Covering a greasy sheet without wasting its polar edges

The target is a methyltransferase type 11 domain-containing protein from a Deltaproteobacteria bacterium. The site asks for two things at once. One part is a broad hydrophobic sheet surface, rich in valine, isoleucine and tryptophan, with the positively charged Arg91 set into it. Around that lie a strand with backbone groups free to pair, and a helix carrying the acidic residues Glu107, Glu109 and Asp111. A binder has to cover the grease while giving the charges and backbone groups suitable partners.

Target sequence: MNFGLLHLSSPKTALAEAYRIIRPGGWYGFTIWAPPDKSPGNRIVEEAVKKHANFNVQLPQGPDYFAFGNPEECRTALGKVGFNNKSLVFRSVTVEWKIPTVSFLFESERDAGVRTAAILAAQKPEVNIAIKNQIQRSVYAYAKDDGFVIPFTAHIVAAQAL

The starting binder, a 71-residue miniprotein, laid its first strand beside the target's Trp27 to Thr31 and its long helix across the sheet. It was the first reference, and each step below was compared with the best design so far.

Starting binder sequence: MSSKKLKDFKIEFRLETKNGNYADFVAISPFGEFNFGEFDTDDKEDVEEIIEQLEKLIKNQFDIFTKAYES

In silico complex, binder last:
């Protein structure tokens, strides 16, 4: 069984594959980041990348976050592939991520992100510096105690196969 | 590339019915596989417990990542 079906480039294909694998009556679920306007940590990174990055380079395909931005979008997407859309579970979880330095968000995305790391690797050094600087400026607004506390919001989505 | 990815912090799970309405709950994350045991898929309280465990897992992954990244 393939790990992380949601890492495929097509959310529709990933959901259809999950439906095919799950026995009737079984549940399938996943987590995904909330859209940037509902997740400050993701918004900080997304805005910096969008402002400075050159997207005229080869990039890996990633999931379409907006396909799962609210319960009705999730119900529609899961229902189209055969899941019982009346069974939908949709929850939002906000994590207050405590980080030690103003640069930690950029460094973690560069080193441990998937799509963001690929985008950054494809950019000229001066673009990477500009993205880093904007992220760090945005992170200063989240200073608390000896470090920074940045909210990230994820959606938990699940449905039962018919 | 790096074997530790924050954006791979996506948890995929399934409950598969075997012999009626019971199934194993298994969560799969970039940091490992977690087996939470057998649940009754028709019991709303069991489904809610699964959701609560996923919330805890999400919160814990940030702490685990931060400590591992600094080490």
């Amino acid at each position: 069984m393939n790990f992380g079906l949601l890492h495929l480039s097509s959310p529709k294909t990933a959901l259809a594959e999950a439906y095919r694998i799950i026995r009737p009556g079984g549940w399938y679920g996943f987590t995904i980041w909330a859209p940037p306007d509902k997740s400050p940590g993701n918004r900080i990174v997304e805005e910096a990348v969008k402002k400075h990055a050159n997207f005229n380079v080869q990039l890996p395909q990633g999931p379409d976050y907006f396909a799962f931005g609210n319960p009705e979008e999730c119900r529609t997407a899961l229902g189209k592939v055969g899941f019982n859309n009346k069974s939908l579970v949709f929850r939002s979880v906000t994590v207050e991520w405590k980080i030690p330095t103003v640069s930690f968000l950029f460094e973690s995305e560069r080193d441990a992100g998937v799509r963001t790391a690929a985008i950054l690797a494809a950019q000229k050094p001066e673009v990477n510096i500009a993205i880093k600087n904007q992220i760090q400026r945005s992170v200063y607004a989240y200073a608390k105690d000896d470090g920074f506390v940045i909210p990230f919001t994820a959606h938990i989505v699940a449905a039962q196969a018919l | 590339m790096s074997s530790k990815k924050l954006k791979d912090f996506k948890i995929e799970f399934r409950l598969e019915t075997k012999n009626g309405n019971y199934a194993d709950f298994v969560a799969i994350s970039p940091f490992g596989e977690f087996n939470f045991g057998e649940f009754d898929t028709d019991d709303k309280e069991d489904v809610e417990e699964i959701i609560e465990q996923l919330e805890k897992l999400i919160k814990n992954q940030f702490d685990i990542f931060t400590k591992a990244y600094e080490s």

All structures and outcomes here were computed, not measured, and real binding may differ.

The first step combined E12Q, on the binder's first strand, with F62V, on its helix. Against the target, the E12Q and F62V variant was predicted to perform on par with the reference, which stayed as it was. Glu12's side chain had hydrogen-bonded to the target's Tyr28 and to the backbone of Gly4 and Leu5; Gln12 kept only the Tyr28 bond. Val62 still touched Trp33, Val95 and Trp97 but lost Phe152. Perhaps the swaps were tolerated because each kept the general character of its side chain, polar at 12 and hydrophobic at 62.

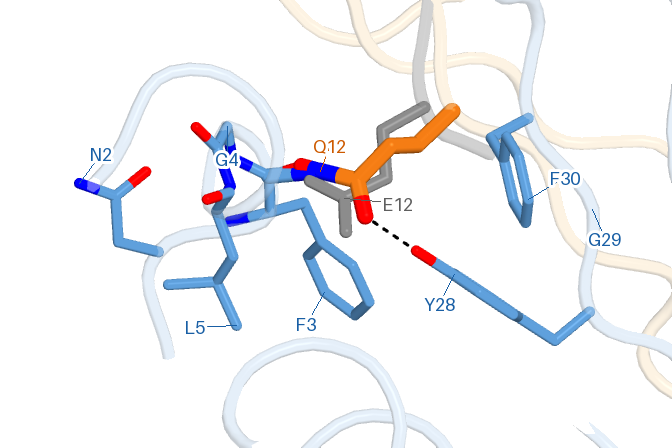
E12Q on the binder, with the old side chain in gray, the new one in orange and the target's Asn2, Phe3, Gly4, Leu5, Tyr28, Gly29 and Phe30 in blue. Each close-up shows one of several predicted models, with close polar atoms joined by dashes; the description keeps to bonds found in a majority of the models.

The next step made three edits: I28A on the second strand, and F62A and F65Y on the helix. In simulations of the complex, this variant was predicted to bind as favorably as the reference, and it was not carried forward. Ala28 still met the target's Phe3. Ala62 was left with only marginal contact to Val95 and Trp97, and Tyr65 kept Trp97 but lost Ser108 and Ala112. Those losses would suggest a weaker design, so the contacts don't explain the tie.

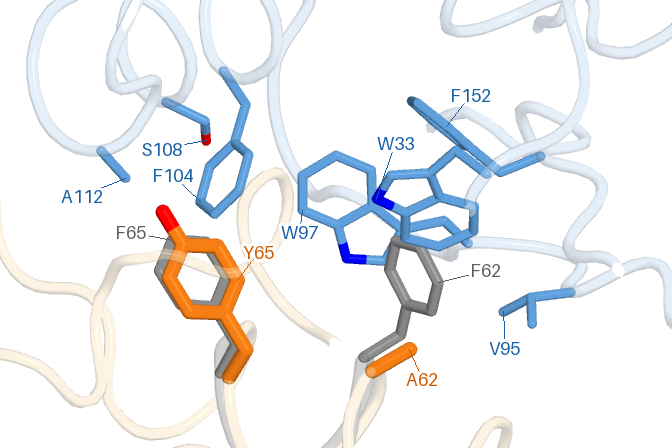
F65Y and F62A on the binder, with the target's Trp33, Val95, Trp97, Phe104, Ser108, Ala112 and Phe152.

Then came I28F on the second strand and I51F on the helix. The variant was predicted to bind the target far more tightly than the reference, and both edits were carried forward. Phe51 touched the same target residues as Ile51 had: Val89, Arg91 and Ile156. Residue 28 moved its contact from Phe3 to Asn2. A larger aromatic side chain may simply cover more of this surface, though the step doesn't show which edit mattered more.

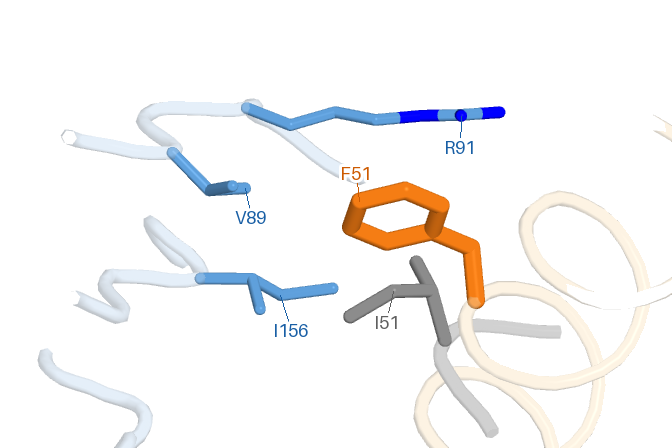
I51F on the binder, with the target's Val89, Arg91 and Ile156.

F51L was tried next, together with A68E further along the helix. Predicted binding affinity following F51L and A68E turned out lower, and the reference stayed. Leu51 kept its contact with the target's Arg91 but lost Val89 and Ile156, while residue 68 touched nothing on the target before or after. The likely reason is that leucine is smaller than phenylalanine and covers less of the sheet, although an effect of A68E can't be excluded.

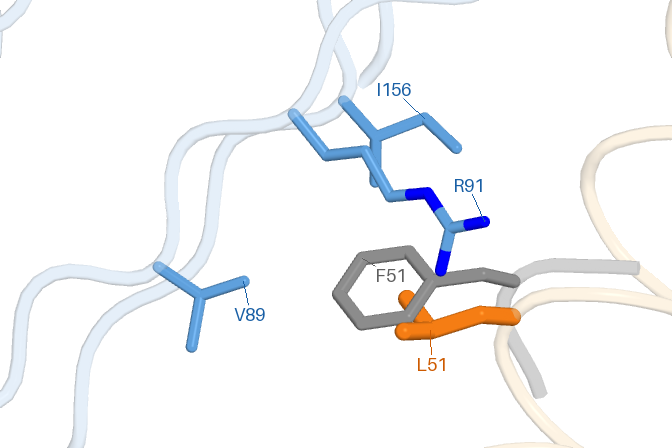
F51L on the binder, with the target's Val89, Arg91 and Ile156.

Another step joined T41E, in a loop, with E48D and L54I on the helix. Against the target, this variant was predicted to perform far worse than the reference, so it was dropped. The individual contacts looked healthy: Glu41 gained a backbone hydrogen bond to Trp27, Asp48 kept the salt bridge that Glu48 had made with Arg91, and Ile54 still packed against Ile156. But the whole binder sat differently on the target, and the contacts don't say which edit was responsible.

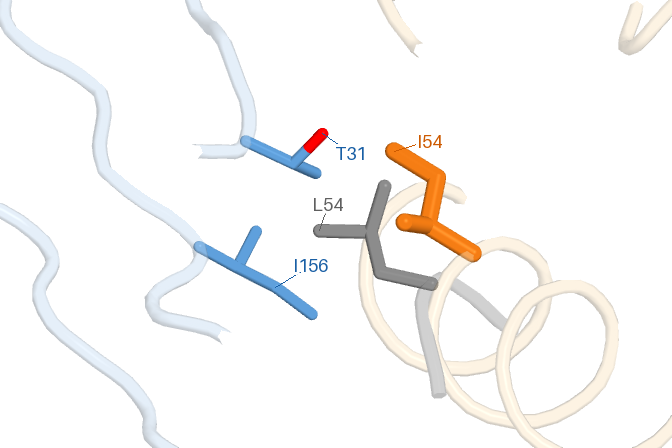
L54I on the binder, with the target's Thr31 and Ile156.

Two leucines were then shortened, with L15V on the first strand and L54V on the helix. In simulations of the complex, the variant was predicted to bind less favorably than the reference, which was kept. Val15 preserved both the backbone pairing and the side-chain contact with the target's Trp27, and Val54 still reached Ile156. Since the named contacts survived, the loss may reflect the smaller hydrophobic surface that valine offers.

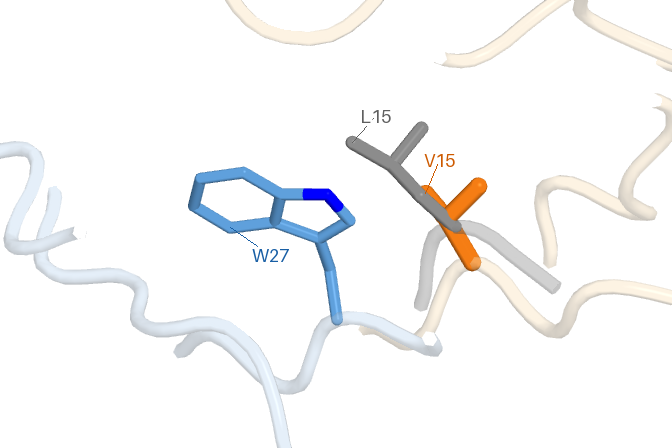
L15V on the binder, with the target's Trp27.

The following step brought together K10I, in the loop before the first strand, and F62K and E70L on the helix. The variant was predicted to bind the target more tightly than the reference, and all three edits were carried forward. Residue 10 switched from the target's Leu6 to Ile32. Lys62 gave up Val95 but kept Trp33, Trp97 and Phe152, and its backbone gained a hydrogen bond to Trp97. Leu70 settled against Phe104, which Glu70 had met only marginally. Hydrophobic side chains plausibly suit Ile32 and Phe104 better than charged ones, but the gain can't be divided among the edits.

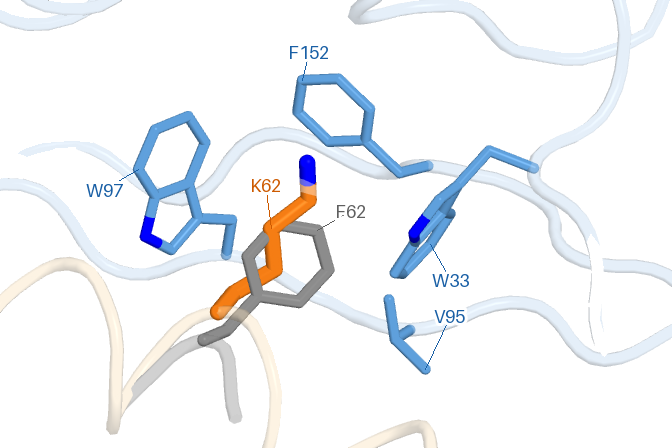
F62K on the binder, with the target's Trp33, Val95, Trp97 and Phe152.

E12Y, E48R and L54S were tested together against this new reference. Predicted binding affinity following the three edits turned out far lower, and none was kept. Tyr12 still touched the target's Phe3 and Tyr28 and added Phe30, but Glu12's hydrogen bonds to Tyr28 and the Gly4 backbone were gone. Arg48 lost the salt bridge to Arg91, and Ser54 still met Ile156. One probable contributor is charge: an arginine at 48 would repel Arg91 where a glutamate attracts it.

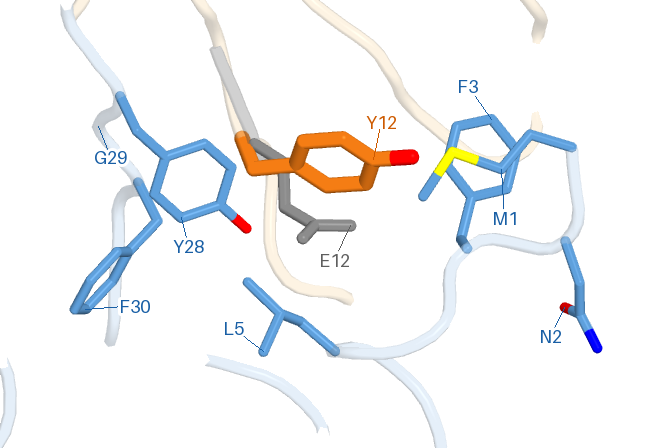
E12Y on the binder, with the target's Met1, Asn2, Phe3, Leu5, Tyr28, Gly29 and Phe30.

Next, the loop before the first strand received D8G and I10S. Against the target, this variant was predicted to perform far worse than the reference, which remained in place. Asp8 had packed against Trp33 while lying uncomfortably near the like-charged Glu109; Gly8 had only a marginal contact with Ala112. Ser10 lost Ile32 and merely grazed His7 and Thr31. A small polar serine is probably a poor partner for Ile32, though the two edits weren't separated.

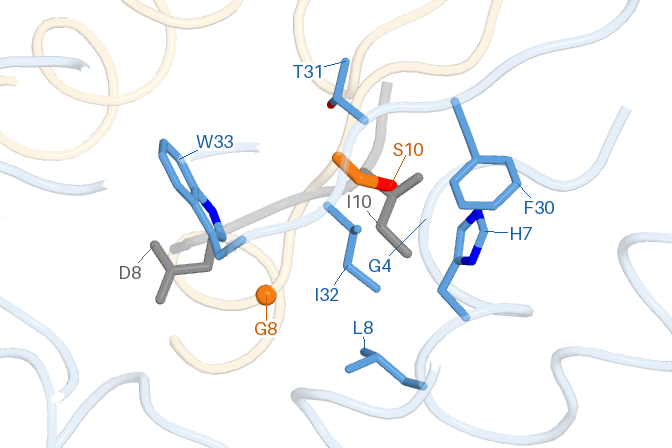
I10S and D8G on the binder, with the target's Gly4, His7, Leu8, Phe30, Thr31, Ile32 and Trp33.

T66N and Y69F, near the end of the helix, came next. In simulations of the complex, the variant was predicted to bind less favorably than the reference, so neither edit was adopted. Asn66 kept the hydrogen bond to the target's Trp97 and added one to the backbone of Lys98. Phe69 stayed in contact with Phe104, Ser108 and Asp111 but lost the hydrogen bonds Tyr69 had made to Asp111 and the Glu107 backbone. Phenylalanine has no hydroxyl to replace them, which may account for the drop.

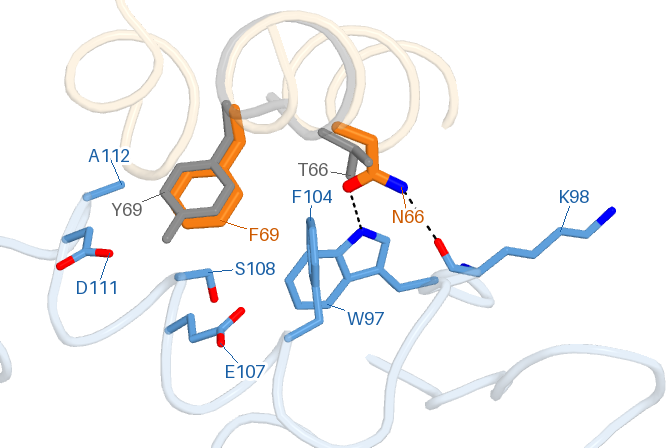
Y69F and T66N on the binder, with the target's Trp97, Lys98, Phe104, Glu107, Ser108, Asp111 and Ala112.

Position 12 was revisited with E12L, paired with L70V on the helix. The variant was predicted to bind the target less tightly than the reference and was set aside. Leu12 touched only Met1, having lost Phe3, Gly4, Tyr28 and both of glutamate's hydrogen bonds. Val70 still packed against Phe104. A leucine side chain can't hydrogen-bond, which is the likelier source of the loss, but V70 may have added to it.

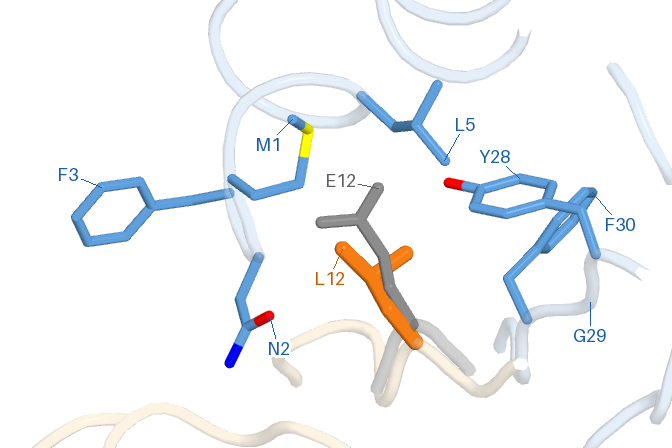
E12L on the binder, with the target's Met1, Asn2, Phe3, Leu5, Tyr28, Gly29 and Phe30.

Two tyrosines were then placed on the helix through L54Y and F65Y. Predicted binding affinity following these edits turned out far lower, and the reference held. Tyr54 gained a hydrogen bond to the target's Thr31 and kept Ile156, while Tyr65 kept all of Phe65's contacts, with Trp97, Phe104, Ser108 and Ala112. Elsewhere, Ile11 lost a backbone hydrogen bond to Thr31 and its packing there. The added bulk at 54 may have disturbed that strand, but this is only a guess.

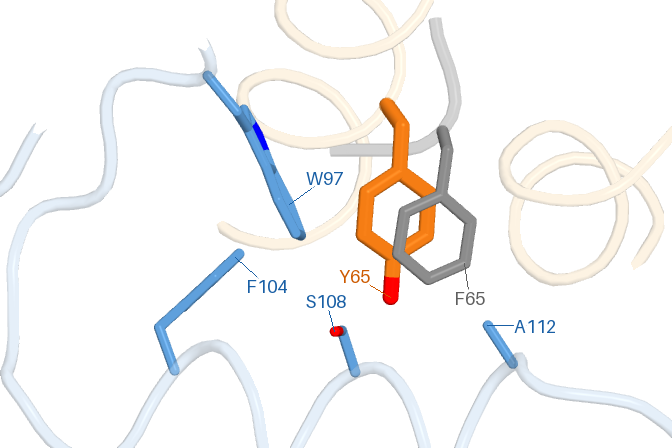
F65Y on the binder, with the target's Trp97, Phe104, Ser108 and Ala112.

A further step combined E12W and T17D, both on the first strand, with K62Y on the helix. Against the target, this variant was predicted to perform far worse than the reference, and it went no further. Trp12 and Asp17 touched nothing on the target, whereas Glu12 had bonded to Tyr28 and the Gly4 backbone and Thr17 had packed against Gly25. Tyr62 kept all of Lys62's contacts and added Val95. The binder's placement changed as a whole, so the result can't be assigned to one edit.

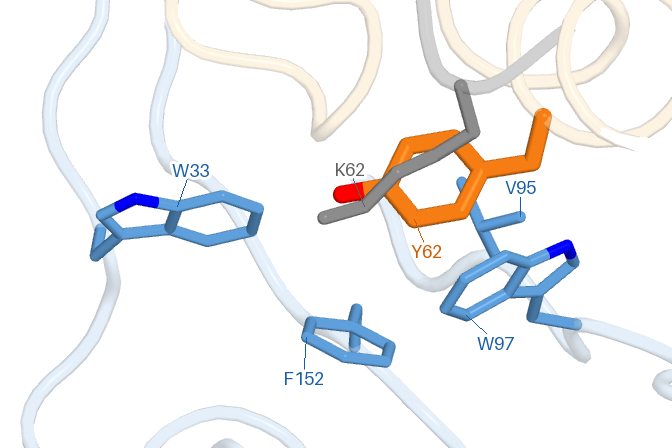
K62Y on the binder, with the target's Trp33, Val95, Trp97 and Phe152.

L15M on the first strand and F51W on the helix followed. In simulations of the complex, the variant was predicted to bind far less favorably than the reference, which was retained. Met15 kept its pairing and packing with the target's Trp27, and Trp51 still touched Val89, Arg91 and Ile156. Nearby, though, Ile58 lost Trp33 and Ala154. Tryptophan is larger than phenylalanine and may have been too bulky for this spot.

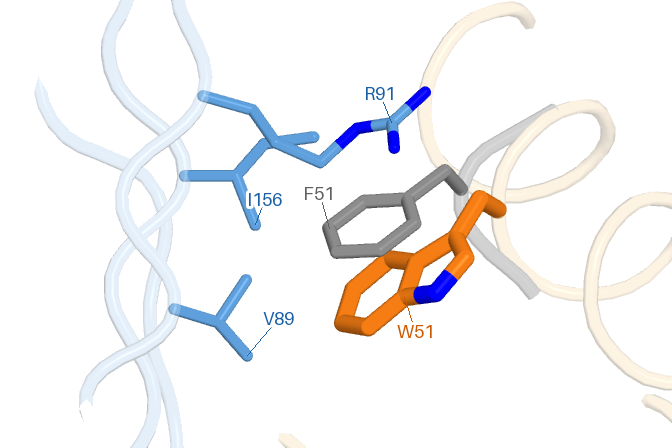
F51W on the binder, with the target's Val89, Arg91 and Ile156.

The first strand was edited again with F13Y and L15V. The variant was predicted to bind the target far less tightly than the reference, and both edits were discarded. Tyr13 kept the backbone pairing with Gly29 and gained a hydrogen bond to the backbone of Val157, but lost Ile156. Val15 kept its contacts with Trp27. Tyrosine's polar hydroxyl may fit poorly in such hydrophobic surroundings, yet the contacts alone don't explain so large a fall.

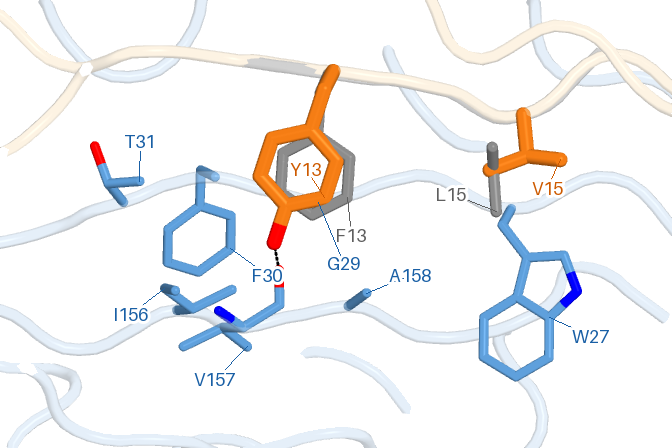
F13Y and L15V on the binder, with the target's Trp27, Gly29, Phe30, Thr31, Ile156, Val157 and Ala158.

I11Q on the first strand was then joined by K59W and Q61V on the helix. Predicted binding affinity following these edits turned out far lower, so the reference was unchanged. Gln11 lost the backbone pairing and packing with the target's Thr31, and Val61 lost the hydrogen bond and packing that Gln61 had made with Trp33. Trp59 still met Val95. The binder took up a different position, which leaves the separate contributions unknown.

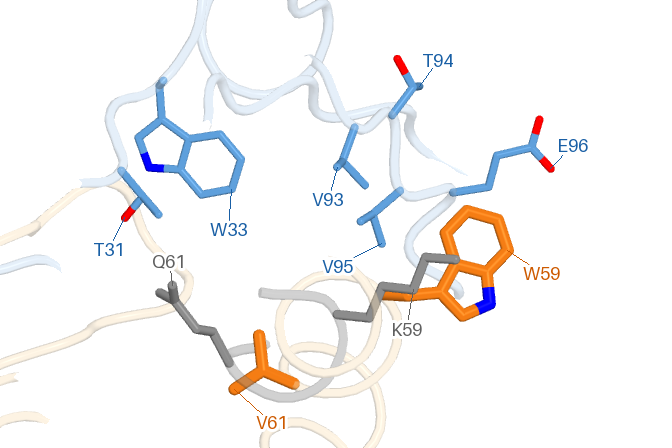
K59W and Q61V on the binder, with the target's Thr31, Trp33, Val93, Thr94, Val95 and Glu96.

Another trio was F9Y in the loop, R14L on the first strand and K59M on the helix. Against the target, the variant was predicted to perform far worse than the reference, and it was rejected. Before the edits, Phe9 had only grazed the target's Trp33, Arg14 had packed against Phe3 and Ile22, and Lys59 had met Val95. Afterward the model could not place the binder reliably, so there were no trustworthy new contacts from which to draw a reason.

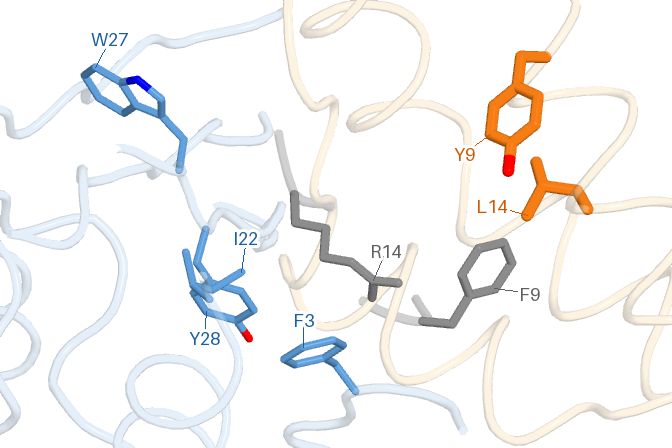
R14L and F9Y on the binder, laid onto the earlier design's pose, with the target's Phe3, Ile22, Trp27 and Tyr28.

K7R in the loop, F13A on the first strand and E55I on the helix were also tried together. In simulations of the complex, the variant was predicted to bind less favorably than the reference, which stayed. Arg7 lost the salt bridge to the target's Glu109 and only skimmed Asp111. Ala13 lost all its contacts, including the pairing with Gly29. Ile55 kept Arg91 and Val93 and added Ile156, but gave up the salt bridge to Arg91. The binder shifted on the target, perhaps partly because alanine is too small to replace Phe13.

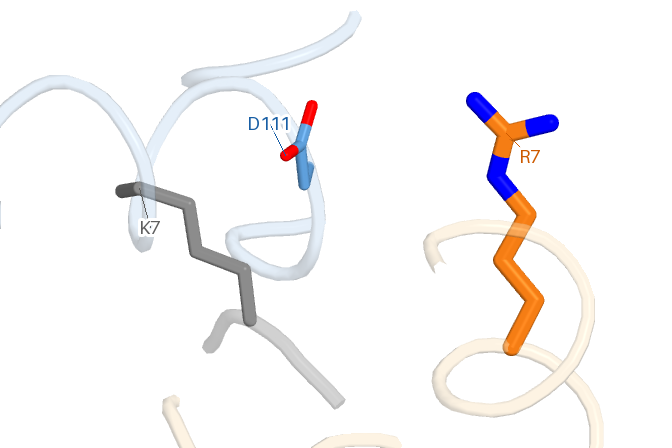
K7R on the binder, with the old binder laid onto the new pose and the target's Asp111 shown.

The best design overall was therefore the reference carrying I28F, I51F, K10I, F62K and E70L. It was predicted to bind far better than the starting binder.

Final binder sequence: MSSKKLKDFIIEFRLETKNGNYADFVAFSPFGEFNFGEFDTDDKEDVEEIFEQLEKLIKNQKDIFTKAYLS

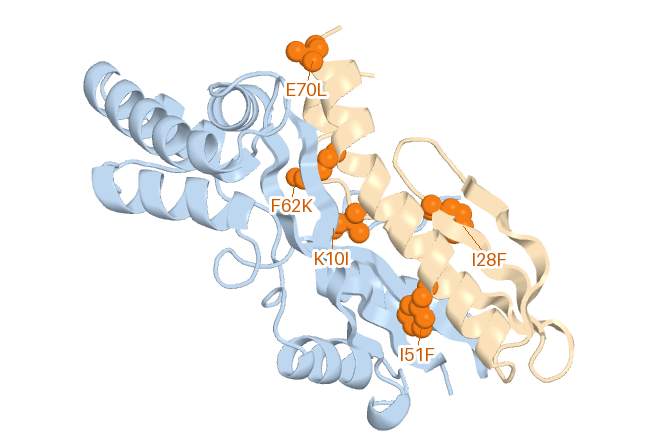
The whole final complex, with the target in pale blue, the binder in pale orange and the side chains that differ from the start as orange spheres.

What does this target want from a binder? The predictions favor a first strand that pairs with the backbone of Trp27, Gly29 and Thr31, with hydrophobic Ile11, Phe13 and Leu15 along it. Every variant that changed one of these fell, though always alongside other edits. Glu12 suits the polar groups of Gly4 and Tyr28. Glutamine in its place came with a tie in the starting design, while tyrosine, leucine and tryptophan all came with losses.

On the helix, position 51 favors phenylalanine: isoleucine and leucine appeared in weaker designs, and so did the larger tryptophan. Leucine is the safest choice at 54, since isoleucine, valine, serine and tyrosine each accompanied a loss. Position 62 is more forgiving; valine and alanine came with ties, and lysine with a gain. Phe65 is also reasonable, as tyrosine there came with one tie and one large loss. Leu70 suits Phe104, and Ile10, in the loop before the strand, suits Ile32.

Charge and hydrogen bonding matter around the grease. The predictions favor acidic side chains at 48 and 55 facing Arg91, a lysine at 7 facing Glu109, and a tyrosine at 69 to bond with Asp111 and the Glu107 backbone. What to avoid is a positive charge at 48, small or polar replacements where the binder covers the sheet, and extra bulk at 51. Asp8 remains an open question: it sits near the like-charged Glu109, but the one replacement tried, glycine, came paired with I10S and did not help.